User: What chemical problem does this site on a Bacillaceae NUDIX domain-containing protein pose for a nanobody?

Model: It mixes exposed backbone, nonpolar side chains and charges of both signs, so a binder must cover greasy patches without stranding polar groups. All structures and binding outcomes here are computational estimates and have not been measured.

User: The target is: MKERSILQNPLVIQKSIHSPTANARCIPLADFIFKKRFGIEKNEGYKTNKRLAVRGILFQEGKILMVKSNLGDYKLPGGGVDDGEEDKEALIREIQEETGFRNCQVRQFAGEIVESHLDIYDPEATFEMTSRYYFCEWWGEKGGQQLDPYEEDQDFTPVWISVEKALAQNGKILGQTKKNTWIERENYVLDQLLNNVQTS

The starting nanobody is: QVQLQESGGGLVQPGGSLRLSCAASGSLSDLFSMGWYRQTPGNQRELVATINFVDDTEYADSLKGRFTISRENAENTVYLQMNSLKPEDTAIYYCKYSPAGPGDRIISYWGQGTQVTVSS

A model of the two together, with the target as the first chain:
Amino acid sequence: MKERSILQNPLVIQKSIHSPTANARCIPLADFIFKKRFGIEKNEGYKTNKRLAVRGILFQEGKILMVKSNLGDYKLPGGGVDDGEEDKEALIREIQEETGFRNCQVRQFAGEIVESHLDIYDPEATFEMTSRYYFCEWWGEKGGQQLDPYEEDQDFTPVWISVEKALAQNGKILGQTKKNTWIERENYVLDQLLNNVQTS
Amino acid sequence: QVQLQESGGGLVQPGGSLRLSCAASGSLSDLFSMGWYRQTPGNQRELVATINFVDDTEYADSLKGRFTISRENAENTVYLQMNSLKPEDTAIYYCKYSPAGPGDRIISYWGQGTQVTVSS
Repeated sequence: MKERSILQNPLVIQKSIHSPTANARCIPLADFIFKKRFGIEKNEGYKTNKRLAVRGILFQEGKILMVKSNLGDYKLPGGGVDDGEEDKEALIREIQEETGFRNCQVRQFAGEIVESHLDIYDPEATFEMTSRYYFCEWWGEKGGQQLDPYEEDQDFTPVWISVEKALAQNGKILGQTKKNTWIERENYVLDQLLNNVQTS
Repeated sequence: QVQLQESGGGLVQPGGSLRLSCAASGSLSDLFSMGWYRQTPGNQRELVATINFVDDTEYADSLKGRFTISRENAENTVYLQMNSLKPEDTAIYYCKYSPAGPGDRIISYWGQGTQVTVSS
């Protein structure tokens, strides 16, 4: 049973944009919305294979919940929306599966990112993923993960980490290789949070 | 297709040292990690050490300070230096190559394993 106290997460409430610190911008949670497109390839004449995903932004005690893979990158927990699922349903399910945190509360929409590239499974198609991000809250018990075979193979591990540390680690990975759309996408989100939510 | 060639195992006395190597060849990814895992009879494979393509390392807590993972960039080879070996380190040691990329069909490759035996 959820209690009203779960709505008192101090990192997501009411930071004023009138903050006197030069390095922080605080905006009301209801007004924090980002939108971005990453386009890697345009191949005219190709069909587009589309996927919808949802991802959760969950803060507690100055840290954000992320999933670390064996590559060392950090991702926000989330995944594909199944046929017939609402975004909220899918996000609650994905957070439980990837992190074991049960009964998360999905709150305000935070933003949307669309990314596209050549489809690795369909050589004459473009792949387009729309990721919708939501602020979430959680107050309850943690269960076990329910990872799929890929997630198990990549050692997906839930962690609480500062936005600054996650951004820096992802940046290290990006700086040593060609751009990787999923890591670049998540770093855009982390940067938006850092600049518009008082976490620095 | 990725192939892994492991070497360096064998029999050693307590307190001794061994150096394992694992050379990766084939269609290698720019984004990857490599690592060593070990397995004793009746147990699951457990992490020993990993290193990724930007040389971040991780170690099982109990092995930190005794084991060192390193990598030879030009040869796509990782090494595990094992010092101060104990009978408890006796196991089959497996190399793992973990490419990363979009999609849920990219899986890791495992070596055949090399036996390390620390005599009692």

I number each chain sequentially and call the best design so far the template. In the binder, F53 of CDR2 rests on target L71, I173 and Q176, while CDR3's P102 and R105 lie against target W182 and Y121, respectively. Is F53I with P102R and R105K likely to harm binding?

Model: No, a large benefit is predicted, and this mutant becomes the template. The new side chains make only light contact: I53 with target I173, Q176 and T177, R102 with I120, and K105 with Y150. Binder S33 and Y37 lose hydrogen bonds, but D30 gains one to the target's K178 backbone and L31 reaches target L71. CDR1 may be better seated, though no single swap can be credited.

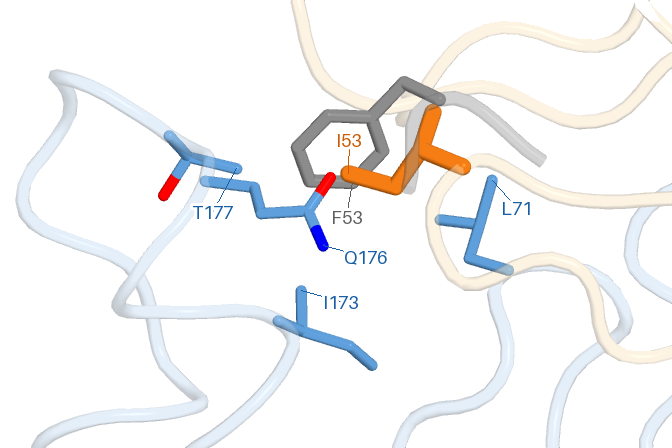
F53I is shown beside target L71, I173, Q176 and T177, with the old side chain gray, the new one orange and target residues blue. Only one of the repeated predictions is pictured each time, with dashes for its possible hydrogen bonds; a bond that most other predictions lack is treated as absent in the text.

User: S33 in CDR1 sits against target N70. Is S33V expected to increase affinity?

Model: Yes, an increase is expected, and the template takes V33. Valine keeps N70 and adds target L71, while binder L31 and A100 gain contact with target W182. Replacing a hydroxyl with nonpolar bulk probably covers the leucine better.

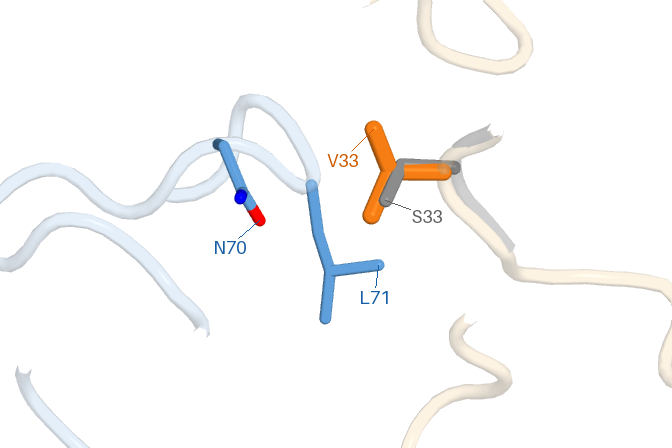
S33V is overlaid near target N70 and L71.

User: CDR2's D56 hydrogen-bonds to target Q169. In CDR3, K96 forms a salt bridge with target D153, and A100 meets target W182. How do you rate D56G, K96T and A100Y together?

Model: Strongly negative, most likely, so the template stands. No reliable complex emerges. Losing two polar partners or crowding in a tyrosine could each be responsible.

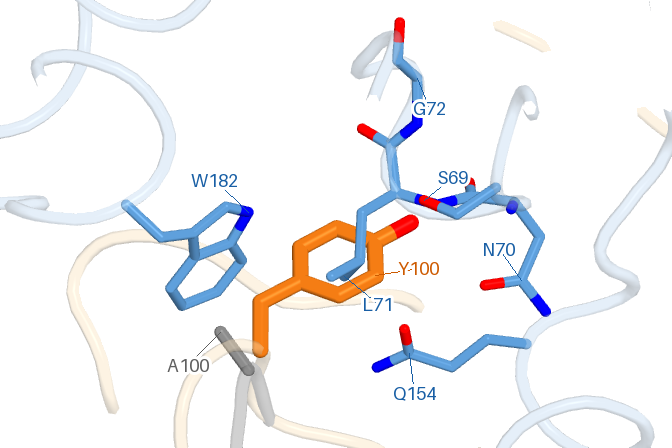
A100Y is overlaid near target N70, L71, Q154 and W182.

User: V54 in CDR2 leans on target K172 and I173. How does V54P change affinity?

Model: It probably lowers it sharply and is dropped. The mutant's placement is uncertain. Proline removes a backbone NH and restricts the chain, which may distort the loop facing this target helix.

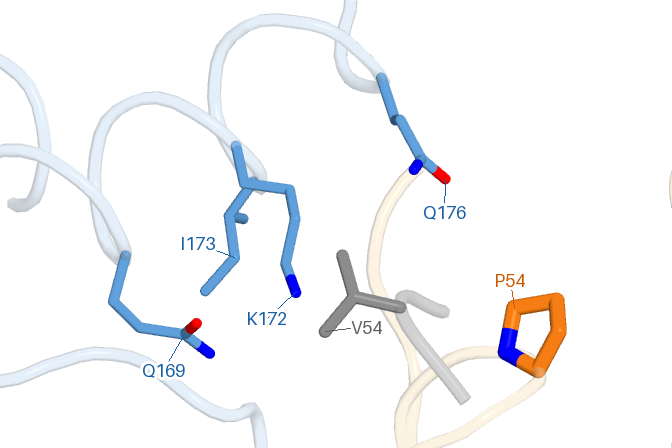
V54P is overlaid near target Q169, K172, I173 and Q176.

User: CDR1's L31 touches target L71, T177 and W182. What happens if we go with L31F?

Model: Predicted binding is roughly unchanged, so leucine stays. Phenylalanine keeps those partners and adds target D73, I173, N180 and I183. There seems to be room for a ring, but the wider contact brings no clear advantage.

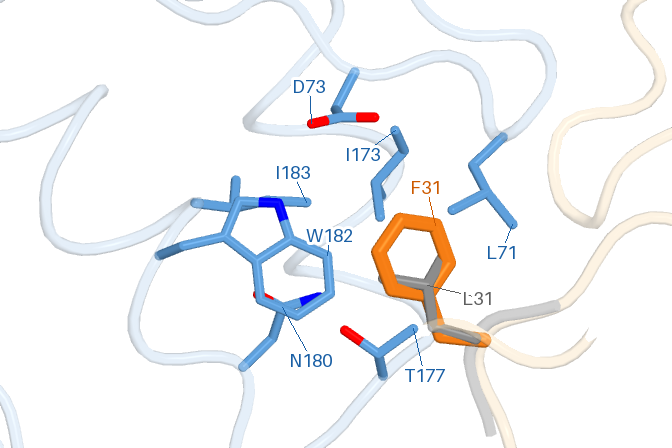
L31F is shown among target L71, D73, I173, T177, N180, W182 and I183.

User: Binder I53 grazes target I173, Q176 and T177. Is I53W likely to be harmful?

Model: Yes, likely very harmful, and isoleucine remains. The mutant finds no convincing pose. The starting phenylalanine fits here, but the larger indole may exceed the available space.

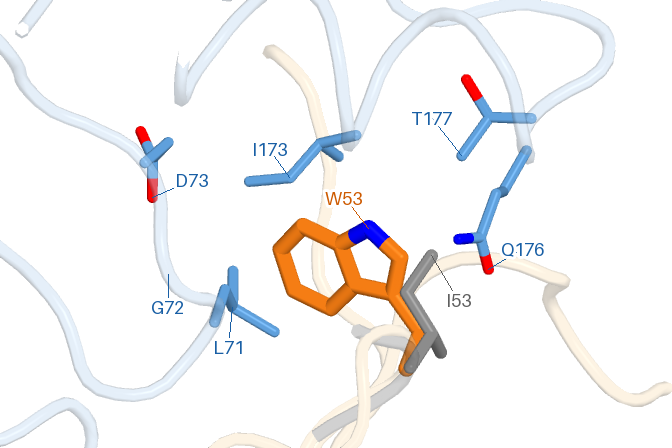
I53W is overlaid near target L71, I173, Q176 and T177.

User: In this template, CDR3's R102 pairs with target D119 and lies against Y121 and F127. Should R102V increase affinity?

Model: No; little change is expected, and arginine is retained. Valine contacts target I120 and bonds to Y121 through its backbone, while binder A100 and I107 lose contacts. The exchange apparently balances out, suggesting that the salt bridge is dispensable.

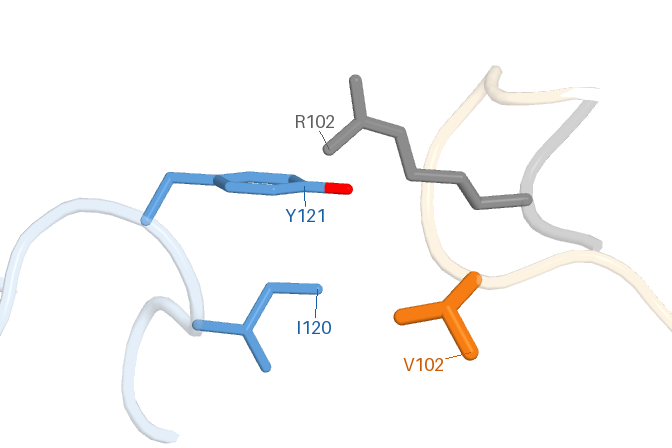
R102V is overlaid near target I120 and Y121.

User: Return to binder I53, lightly touching target I173, Q176 and T177. How do you rate I53S?

Model: Negative, most likely, so it is set aside. Serine only brushes Q176. Binder D56 loses its bond to target Q169, although S98 gains one to target D153. Together with the tryptophan result, this suggests a preference for moderate nonpolar bulk.

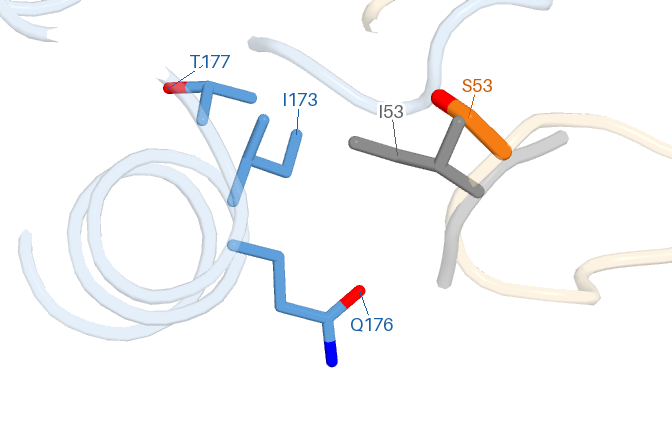
I53S is shown beside target I173, Q176 and T177.

User: P99 in CDR3 has no consistent target contact. How does P99Q change affinity?

Model: It probably raises it, and Q99 joins the template. Glutamine just reaches target L71, but the pose shifts. Binder I53 and V54 settle against target Q176, L31 trades target W182 for N180, and N52 loses some contact with target N70 and L71. Removing proline's constraint may let the loops reseat.

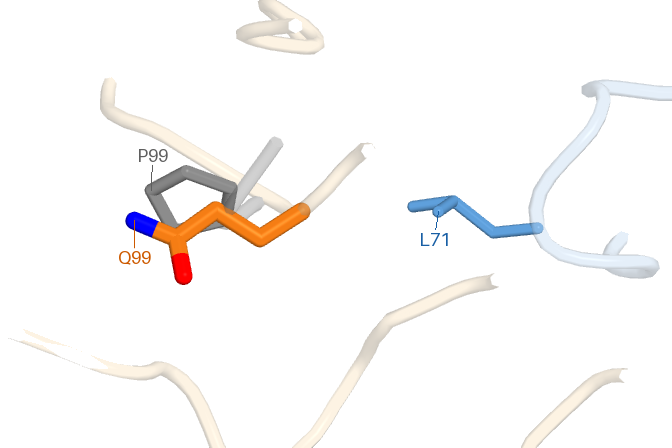
P99Q is shown beside target L71.

User: CDR1's D30 touches target T177 and bonds to the K178 backbone. Binder D56 bonds to target Q169 and pairs with K172, and CDR3's I107 skims target Y121. What happens with D30E, D56S and I107L?

Model: Predicted binding gets much weaker, so none is kept. No dependable pose remains. Serine gives up a charge pair and glutamate may overshoot the backbone partner, but their effects cannot be separated from that of I107L.

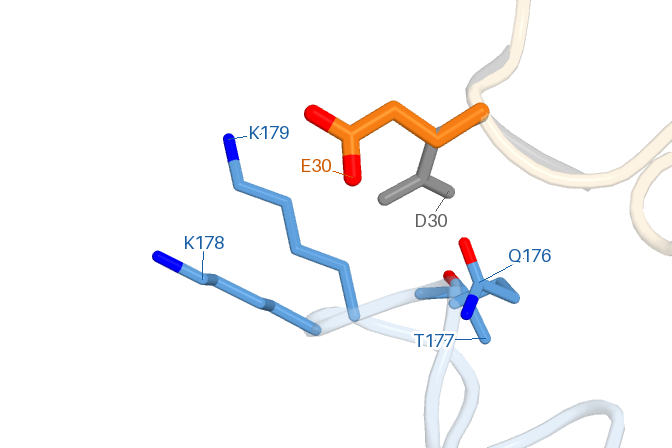
D30E is overlaid near target Q176, T177, K178 and K179.

User: Binder I53 now rests on target Q176. CDR3's D104 forms salt bridges with target R55, K75 and R185 and touches W182, which binder K105 also grazes. Is I53L with D104E and K105G likely to be harmful?

Model: Yes, likely severely, and the template is unchanged. The complex cannot be placed with confidence. A longer acid might misfit the basic cluster, though altered branching at 53 or a floppier CDR3 could also be to blame.

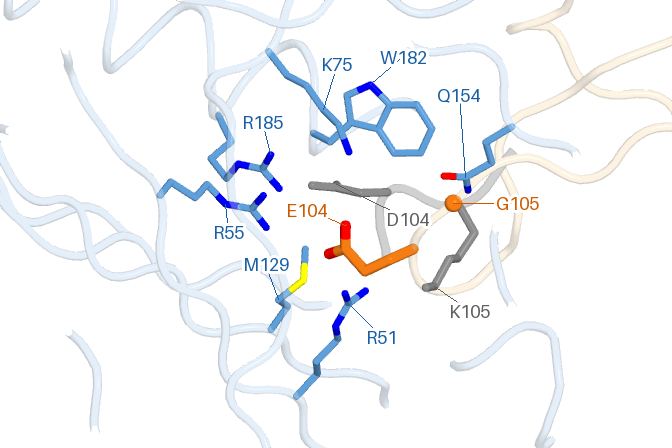
D104E and K105G are overlaid near target R55, K75, W182 and R185.

User: A100 in CDR3 sits on target W182. Is A100L expected to increase affinity?

Model: No; a decrease is expected, so alanine stays. Leucine still meets W182 but adds no partner, and binder L31 loses target N180. The extra bulk may nudge CDR1 aside.

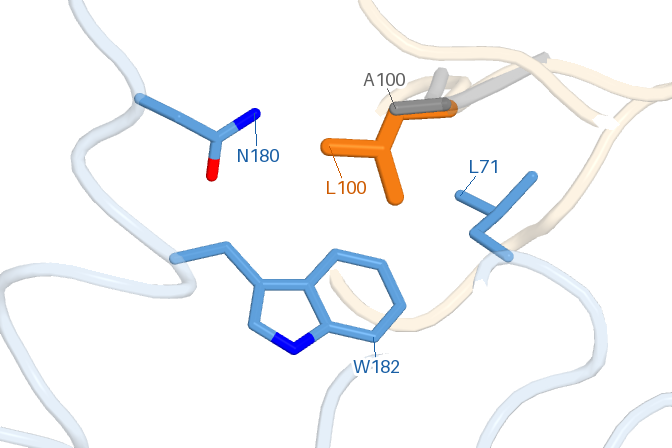
A100L is shown beside target L71, N180 and W182.

User: CDR1's F32 makes only glancing contact with target L71. How do you rate F32G?

Model: Very negative, most likely, and it is discarded. Glycine has no steady contact. Binder I106 gains target W182, but L31 loses target L71, V33 loses N70, and N52 loses its bond to the L71 backbone. The ring probably braces the binder's own loops.

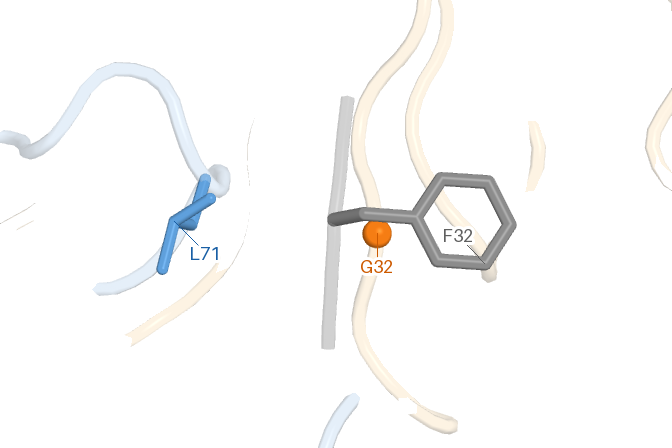
F32G is shown beside target L71.

User: N52 in CDR2 hydrogen-bonds to the target's L71 backbone. How does N52Q change affinity?

Model: It probably lowers it greatly, so asparagine remains. Glutamine bonds to the target's N70 backbone instead and lies against L71. Binder K96 and S108 gain polar links to target D153, while I106 loses target F156. The extra methylene may upset the fit, though the contacts do not explain so large a drop.

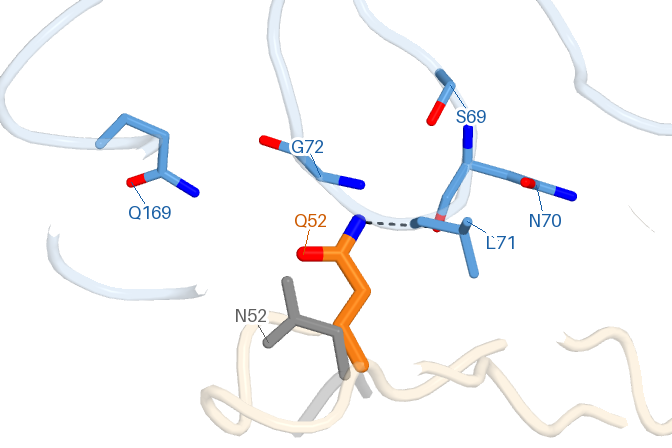
N52Q is shown beside target S69, N70, L71, G72 and Q169.

User: Binder D56 engages target Q169 and K172, CDR3's G101 brushes target I120 and W182, and binder D104 pairs with target R55, K75 and R185. What happens with D56K, G101I and D104E?

Model: Binding is predicted to weaken drastically, and the template holds. No credible pose is found. Lysine could repel target K172, isoleucine could crowd the loop, and glutamate could misalign the salt bridges; their shares are unknown.

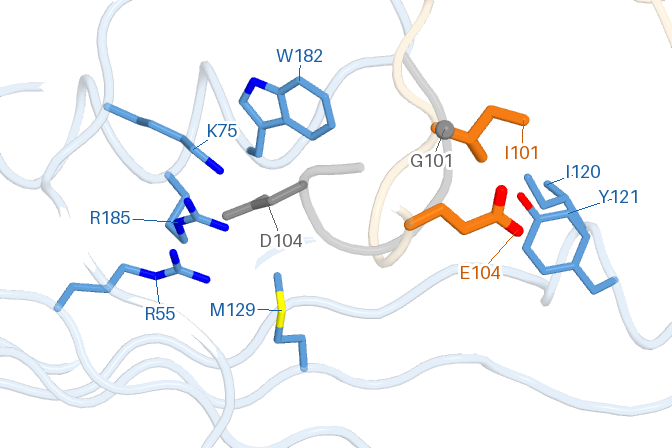
D104E and G101I are overlaid near target R55, K75, I120, W182 and R185.

User: Which design comes out best overall?

Model: The one carrying S33V, F53I, P99Q, P102R and R105K, which is predicted to bind far better than the start: QVQLQESGGGLVQPGGSLRLSCAASGSLSDLFVMGWYRQTPGNQRELVATINIVDDTEYADSLKGRFTISRENAENTVYLQMNSLKPEDTAIYYCKYSQAGRGDKIISYWGQGTQVTVSS

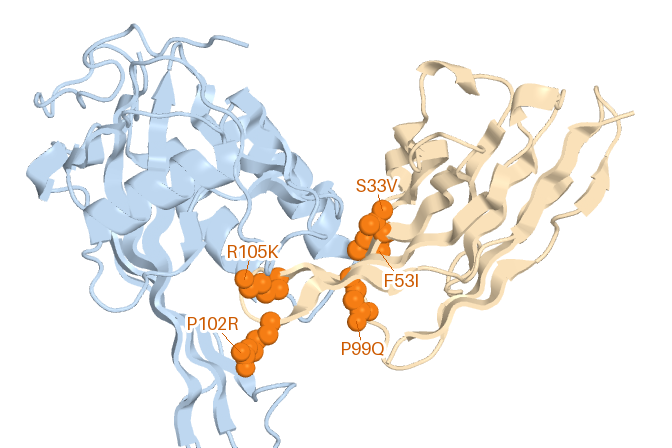
The final complex shows the target in pale blue, the binder in pale orange and the changed side chains as orange spheres.

User: So what does this target want from a binder?

Model: The predictions favor nonpolar cover for target L71 from binder L31, V33 and I106, with N52 bonding to its backbone and F32 as a likely brace. Along the target helix bearing K172, I173 and Q176, they favor moderately sized, branched I53 and V54. Small A100 suits target W182, and glutamine is preferred to proline at binder position 99.

Binder aspartates supply polar anchors: D30 to the target's K178 backbone, D56 to Q169 and K172, and D104 to R55, K75 and R185. Keeping them is prudent, although none is swapped alone. Binder positions 31 and 102 appear more tolerant, accepting phenylalanine and valine, respectively.

On the binder, the predictions argue against tryptophan or serine at 53, proline at 54, glycine at 32, glutamine at 52 and leucine at 100.